The target was an HTH arsR-type domain-containing protein from Actinomycetes.

Target sequence: MAARITTERITDHPDADAITLQGVLDALVDPVRRSIVRQLAKAPEDIACGTFDITVSRSTGTHHFKVLRQAGIIRQYYIGTSKMNTLRTDDLDQAFPGLLTAIVDAAARES

Starting antibody Fv, numbered sequentially along each chain: VH: EVQLVQSGAEVKKPGASVKVSCKASGYFDPYDYFHWVRQAPGQGLEWIGYIDPKNGKTTYRRKFQGRVTMTADTSTSTVYMELSSLRSEDTAVYYCARVKKMNRRLIDQYWGQGTLVTVSS VL: DVQVTQSPSSLSASVGDRVTITCRSSQSVKDSNGRTYLSWYLHKPGKAPQLLIYEVTKRASGVPDRFSGSGSGTDFTLTISSLQPEDFATYYCQQSLGGIWTFGQGTKVEIK

In silico complex, binder last:
Amino acid sequence: MAARITTERITDHPDADAITLQGVLDALVDPVRRSIVRQLAKAPEDIACGTFDITVSRSTGTHHFKVLRQAGIIRQYYIGTSKMNTLRTDDLDQAFPGLLTAIVDAAARES
Amino acid sequence: EVQLVQSGAEVKKPGASVKVSCKASGYFDPYDYFHWVRQAPGQGLEWIGYIDPKNGKTTYRRKFQGRVTMTADTSTSTVYMELSSLRSEDTAVYYCARVKKMNRRLIDQYWGQGTLVTVSS
Amino acid sequence: DVQVTQSPSSLSASVGDRVTITCRSSQSVKDSNGRTYLSWYLHKPGKAPQLLIYEVTKRASGVPDRFSGSGSGTDFTLTISSLQPEDFATYYCQQSLGGIWTFGQGTKVEIK
């Protein structure tokens, strides 16, 4: 048995076949959202919402995570009171081969 | 493309500290995590911890908590490991390793050449 | 903490032999996406450790196909199908779930 929380508290993740190119591109226009994605791509484990290296208010952060979730870029789930985030890399690579990698690499060069 | 070059061998007395550097050549992605591993003579590989160079956040093996400090200087593409209150048991070759991942998949690992630290009275 | 135990601690073999090393983790090393973070390393004196296998079965770049990994749950195996002269070394299994590394005790493969 996996050590995951068995009660689903988040219900608005799109199915993999409902993820659209426009939705992904719209979600990734914002540099804070690109930063969140890049941190997830590099991290050794899933990241709790409050522990990202971003300088925005909690309400602004919650908005950014919602946009990424509804676009199908991240999957969110709970461990206790911690809201965890992971990239949906297999779904995105299936739908748009190479796209996520190209954006993450390009974002690295912005700094 | 990436090469990790560590600082040279050190000889220290018990109770002293040592700081080993690990400089990356080529492209330095500050989100790549750096690990430190050591091997004492006749012993196996022992993980010490890792650092996230972007924000300086670290995770140490419990055994080293309180004696080890890892830092990073992204402007010089260098990470450091400092071990304090040295004992003879700390005599070892110390390695840095850079873990390159993309989209949660391992792409490659790069290892430094190792730094011998000898602790003797 | 996850503990990782290897066996045997050493073995003697000849060139051409099939070598099998086993590894057991004290708990699951799967992440939330089902990926299992179990790796195998080769280490020779005076050289840095070399990654052979990651995610249980995947060969690292440049690693010959005589090296293979298998396993499930908490039990894992490294197999060298036909031992070569350059394969005499110490082998380590390693878990890396959450970025925390735990090495096994090592298995020294010696020439008979």

All structures were computed, and the effect of each edit was inferred from how a prediction model scored the interface, not measured.

The first step was VL Asn33Tyr, in CDR-L1, and predicted affinity fell. The asparagine had formed hydrogen bonds with target Arg75 and Thr86. A bulky aromatic ring may have fitted poorly in place of the small amide, but the variant's structure was too uncertain to show this. The starting design remained the template.

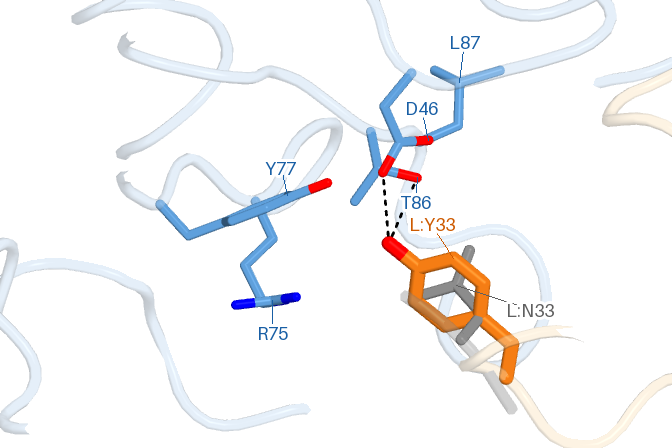
VL Asn33Tyr near target Arg75 and Thr86, with the old side chain in gray, the new one in orange and target residues in blue. These views use one predicted model apiece and draw its polar contacts as dashes; the discussion ignores those that don't recur across predictions.

Next door, VL Ser32Tyr came out behind in the prediction. The serine had hydrogen-bonded to target Asp46, bonded through its backbone to target Arg75 and rested against target Tyr77. No reliable binding arrangement emerged for the variant, though such a closely surrounded site plausibly had little room for tyrosine.

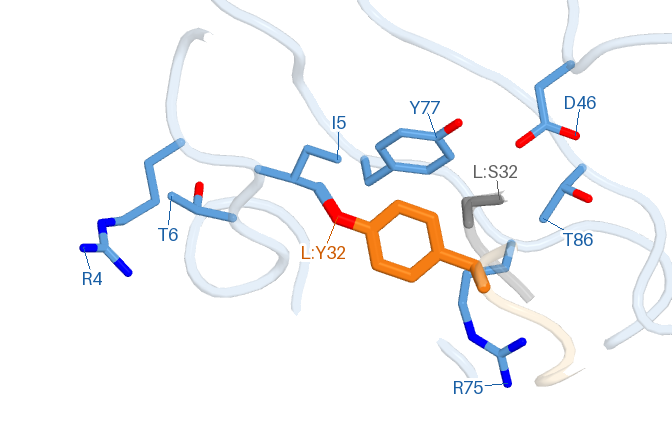
VL Ser32Tyr among target Asp46, Arg75 and Tyr77.

With VL Asn33Asp, the antibody was less likely to bind, by the model. Aspartate matches asparagine in size and might have paired with target Arg75, but it lacks the amide's hydrogen-bond donor. The model did not settle on a pose, so the cause remained open.

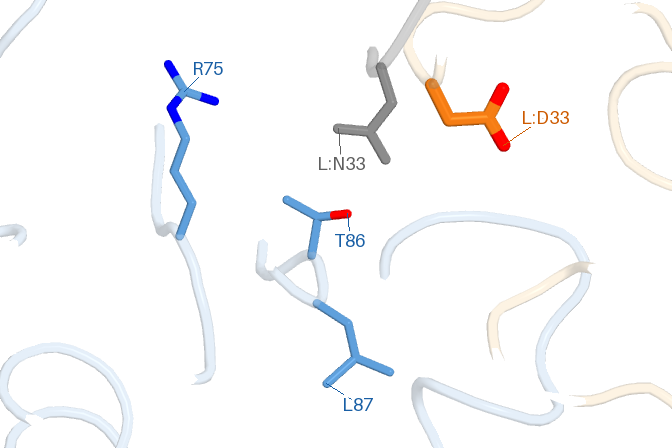
VL Asn33Asp beside target Arg75, Thr86 and Leu87.

The edit VL Asn33Ser had a negative predicted effect. Serine is polar but shorter, and may have failed to reach the asparagine's partners, target Arg75 and Thr86. Its contacts could not be assigned with confidence.

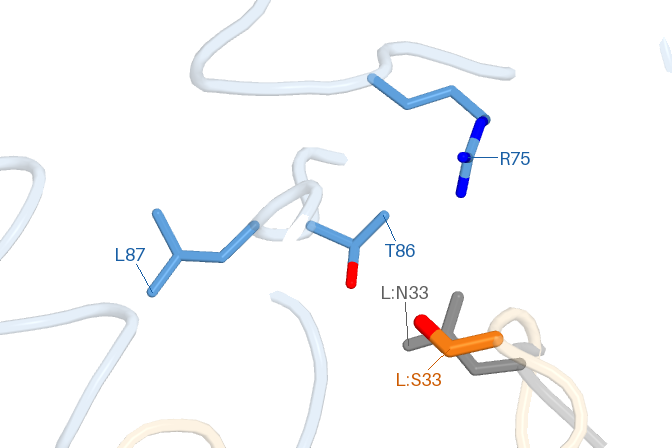
VL Asn33Ser with target Arg75, Thr86 and Leu87.

VL Ser32Gln was inferior by the score, leaving the template unchanged. Glutamine can form hydrogen bonds, but no dependable structure showed it replacing those of serine with target Asp46 and Arg75. Together with the tyrosine result, this suggested a preference for a small side chain.

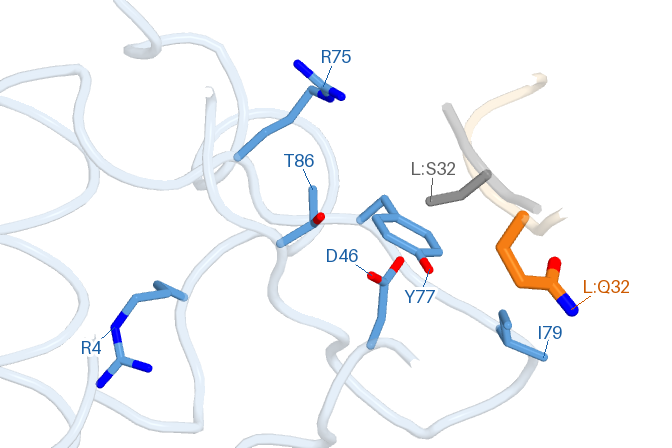
VL Ser32Gln near target Asp46, Arg75 and Tyr77.

In CDR-H3, VH Asn103Leu raised predicted affinity. The asparagine had lain against target Thr89 and Leu100 and hydrogen-bonded to target Thr101. Leucine gave up that bond, kept the other contacts and also reached target Ala41, so a hydrocarbon side chain probably suited this largely nonpolar patch better.

Contacts in CDR-H1 shifted as well. The backbone of VH Pro30 gained a hydrogen bond to target Lys42, while VH Tyr31 left target Arg38 to touch target Val104 and hydrogen-bond to target Asp105. VH Asp29 lost its salt bridges to target Arg38 and Lys42. This variant became the template.

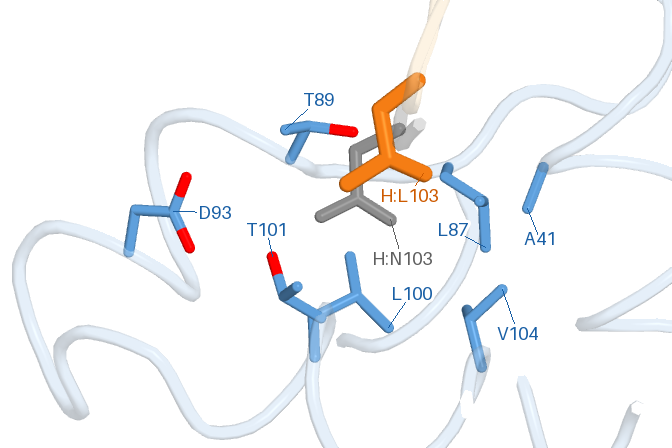
VH Asn103Leu among target Ala41, Thr89, Leu100 and Thr101.

The next step, VL Arg35Gln, came out far behind in the prediction. This CDR-L1 arginine had formed a salt bridge with target Asp90, which neutral glutamine could not reproduce. Loss of the charge was a reasonable explanation, although the variant could not be placed reliably. Arginine stayed.

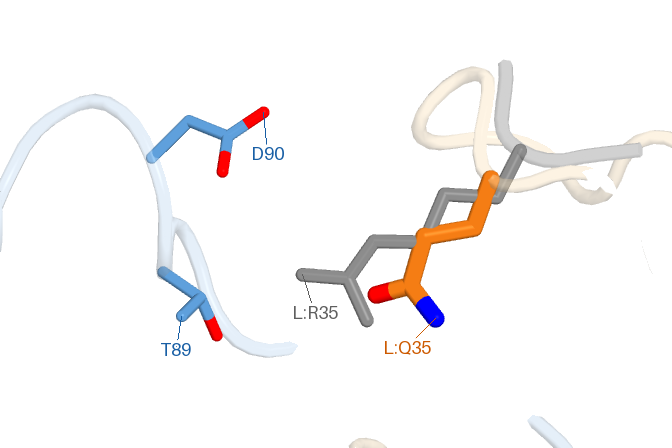
VL Arg35Gln beside target Thr89 and Asp90.

With VL Asn33Arg, predicted affinity fell sharply. A long, positive side chain replaced the compact one that had bonded to target Arg75 and Thr86. Crowding or repulsion from that target arginine may have contributed, but the modelled pose was too doubtful to tell.

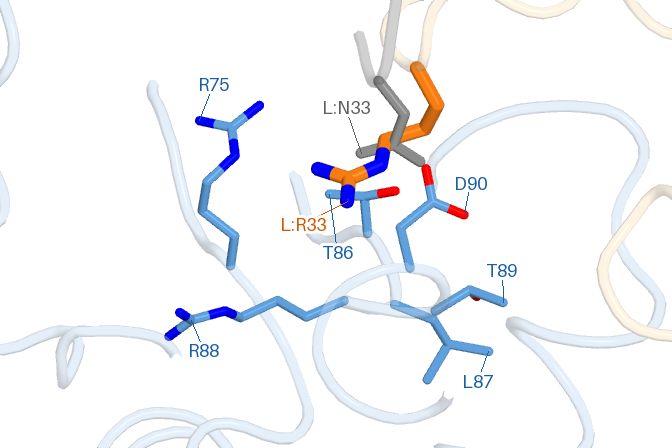
VL Asn33Arg near target Arg75, Thr86 and Arg88.

VL Thr57Ser, in CDR-L2, was superior by the score and was carried into the template. The edit removed a methyl group and kept a hydroxyl. Neither residue made a consistent contact with the target, so the contacts did not explain the gain.

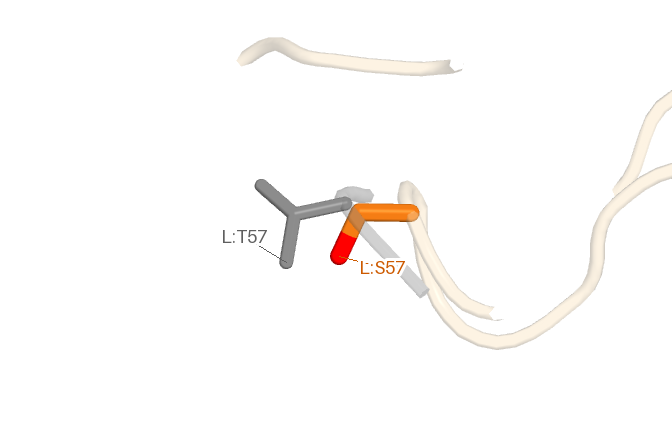
VL Thr57Ser, with no target residue close enough to be drawn.

VH Arg104Asn made the antibody much less likely to bind, by the model. The CDR-H3 arginine had engaged a target loop, hydrogen-bonding to the backbone of its Ala43 and Glu45, lying along its Pro44 to Asp46 stretch and forming a salt bridge with its Asp46. Asparagine made only a backbone-to-backbone hydrogen bond with target Ala41. It apparently lacked the reach and charge for this acidic loop, and the edit was dropped.

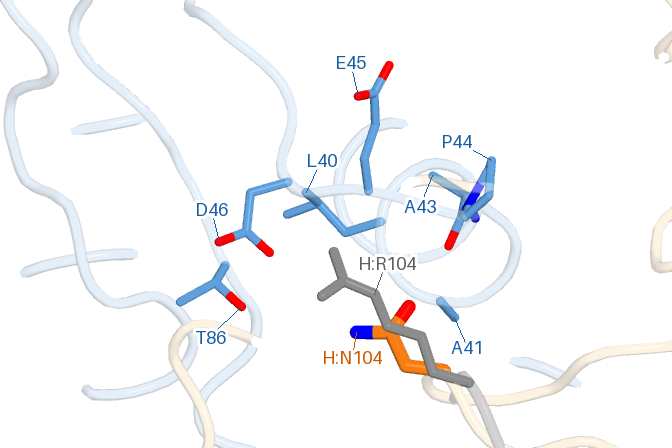
VH Arg104Asn with target Ala41, Ala43, Pro44, Glu45 and Asp46.

The charge reversal VH Lys54Glu, in CDR-H2, had a large positive predicted effect. The lysine had only grazed target Lys42, whereas glutamate formed salt bridges with target Arg38 and Lys42. The edit probably turned repulsion from this basic helix surface into attraction.

Meanwhile, VH Tyr31 exchanged its packing against target Val104 for contacts with target Ala41, Lys42 and Ala108. VH Arg104 lost its packing against target Pro44 and Asp46 but kept its salt bridge. The glutamate joined the template.

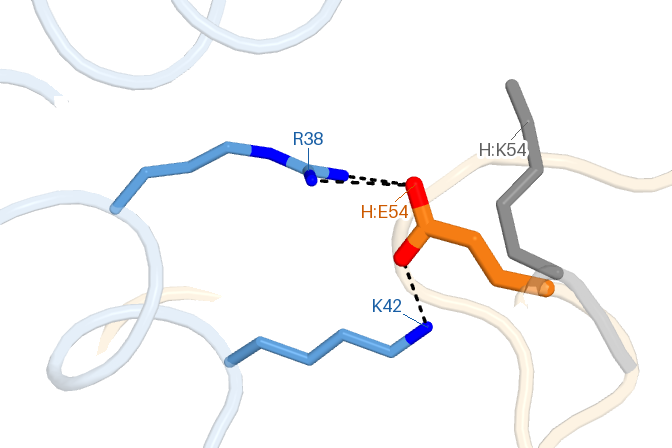
VH Lys54Glu beside target Arg38 and Lys42.

VL Asn33Ser was then tried on this template, and predicted affinity was about unchanged. Serine merely brushed target Arg75, Thr86 and Leu87, without the asparagine's hydrogen bonds. The same edit had set the starting design back, so the intervening edits may have made those bonds less important. The template kept asparagine.

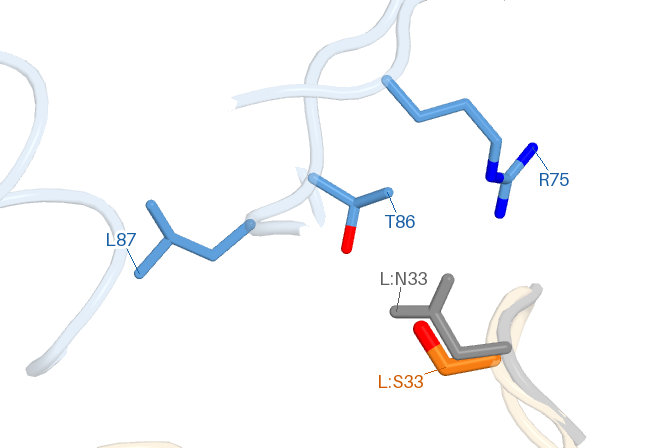
VL Asn33Ser next to target Arg75, Thr86 and Leu87.

VH Tyr33Phe, in CDR-H1, came out roughly level in the prediction and was not adopted. Removing the hydroxyl eliminated a hydrogen bond to the backbone of target Lys42, but the ring still lay against that residue. Elsewhere, VH Arg104 regained target Pro44 and VH Tyr31 lost target Ala41. The hydroxyl seemed to add little.

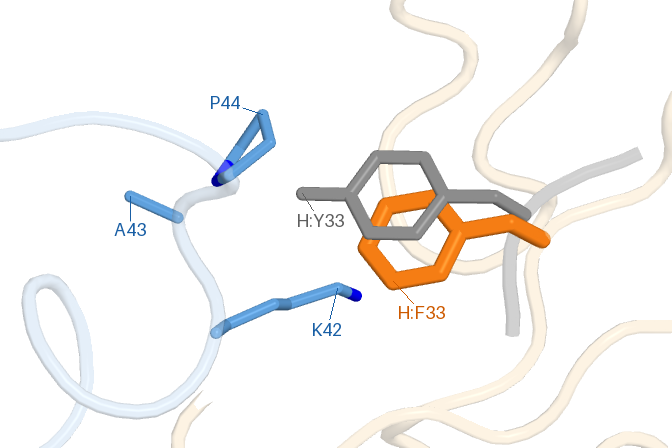
VH Tyr33Phe near target Lys42, Ala43 and Pro44.

In CDR-L3, VL Gly98Lys had an essentially neutral predicted effect. Glycine had scarcely reached target Pro44 and Glu45. Lysine rested against that glutamate but formed no salt bridge despite its opposite charge, and glycine was retained.

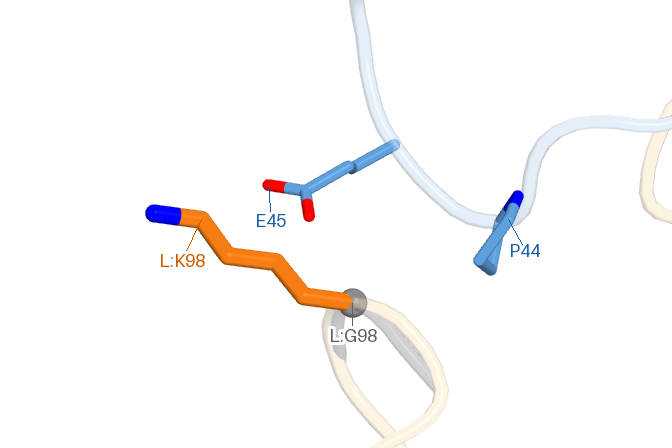
VL Gly98Lys beside target Pro44 and Glu45.

VL Gly98Tyr was about equal to the template by the score and did not replace it. Tyrosine also leaned on target Glu45, and VH Arg104 picked up contact with target Pro44. Two quite different side chains had now added contact without benefit, suggesting a tolerant position at the rim of the interface.

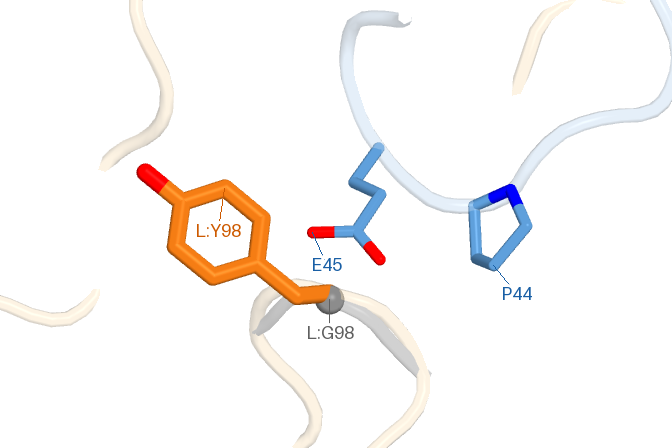
VL Gly98Tyr beside target Pro44 and Glu45.

On the edit VH Arg104Val, predicted affinity fell steeply. Valine made only glancing contact with target Ala41 and Ala43, losing the arginine's bonds to the loop backbone and its salt bridge with target Asp46. VH Tyr31 gained a hydrogen bond to target Asp105 but lost its contacts with target Ala41, Lys42 and Val104. VL Arg35 regained the salt bridge to target Asp90, which had lapsed in the template. As with asparagine, a short, neutral residue seemed unable to do the arginine's work.

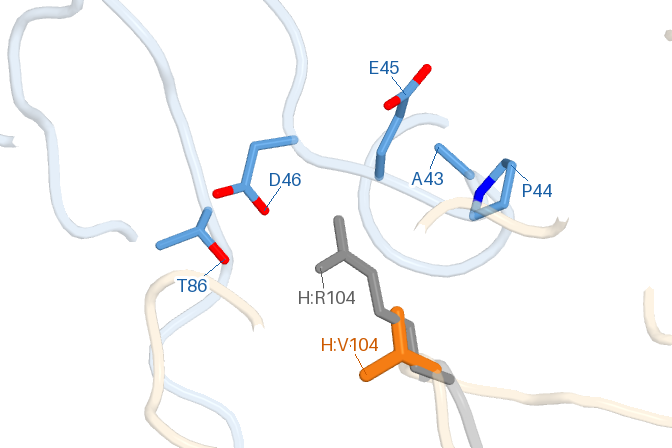
VH Arg104Val near target Ala43, Pro44, Glu45 and Asp46.

VH Tyr31Gly was far inferior by the score. The tyrosine had nestled against target Arg38, Ala41, Lys42 and Ala108 and hydrogen-bonded to the backbone of target Val104. Glycine kept only a faint contact with target Lys42. VH Leu103 also lost its backbone bond to target Ala41 and its contact with target Val104. New packing of VH Glu54 against target Lys42 and VH Arg104 against target Pro44 did not compensate. The ring probably both filled space and steadied neighboring contacts.

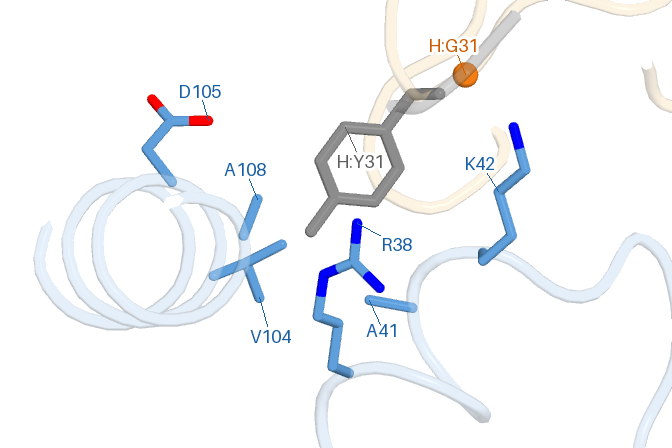
VH Tyr31Gly among target Arg38, Ala41, Lys42, Val104 and Ala108.

The best design overall carried VH Lys54Glu, VH Asn103Leu and VL Thr57Ser. It came out far ahead of the start in the prediction, with a confidently modelled interface.

Its sequence: VH: EVQLVQSGAEVKKPGASVKVSCKASGYFDPYDYFHWVRQAPGQGLEWIGYIDPENGKTTYRRKFQGRVTMTADTSTSTVYMELSSLRSEDTAVYYCARVKKMLRRLIDQYWGQGTLVTVSS VL: DVQVTQSPSSLSASVGDRVTITCRSSQSVKDSNGRTYLSWYLHKPGKAPQLLIYEVSKRASGVPDRFSGSGSGTDFTLTISSLQPEDFATYYCQQSLGGIWTFGQGTKVEIK

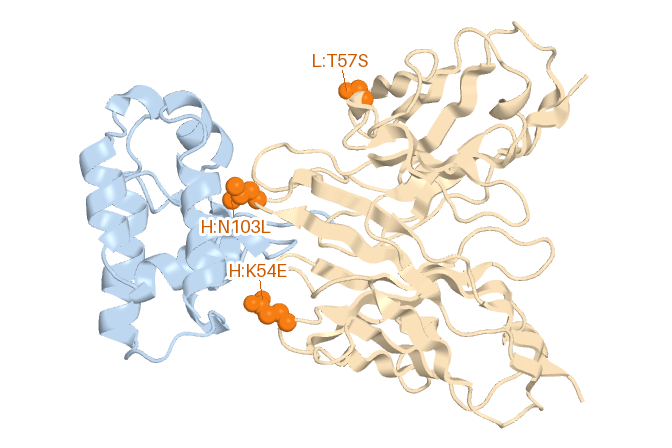
The whole final complex, with the target in pale blue, the binder in pale orange and side chains that differ from the start as orange spheres.

Against this target, the predictions favored matching each patch with its own chemistry. An acidic residue at VH 54, alongside VH Asp52, suited the basic patch of target Arg38 and Lys42. A nonpolar leucine at VH 103 suited target Ala41, Thr89, Leu100 and Val104, and a large aromatic tyrosine at VH 31 spanned the helical surface between target Arg38 and Ala108. A long, positive arginine at VH 104 held the acidic loop around target Asp46. VH Met102 on target Val104 and VH Arg105 on target Asp93 added contacts, but neither was varied.

In the light chain, the predictions favored small polar residues, VL Ser32 and Asn33, beside target Arg75. They also preferred serine at VL 57, for no evident structural reason, and arginine over glutamine at VL 35, although its salt bridge was absent from the final model. VH 33 tolerated phenylalanine, and VL 98 tolerated lysine or tyrosine. The changes to avoid, by the model, were enlarging VL 32, putting bulk or charge at VL 33, removing the ring at VH 31 and placing a short, neutral residue at VH 104.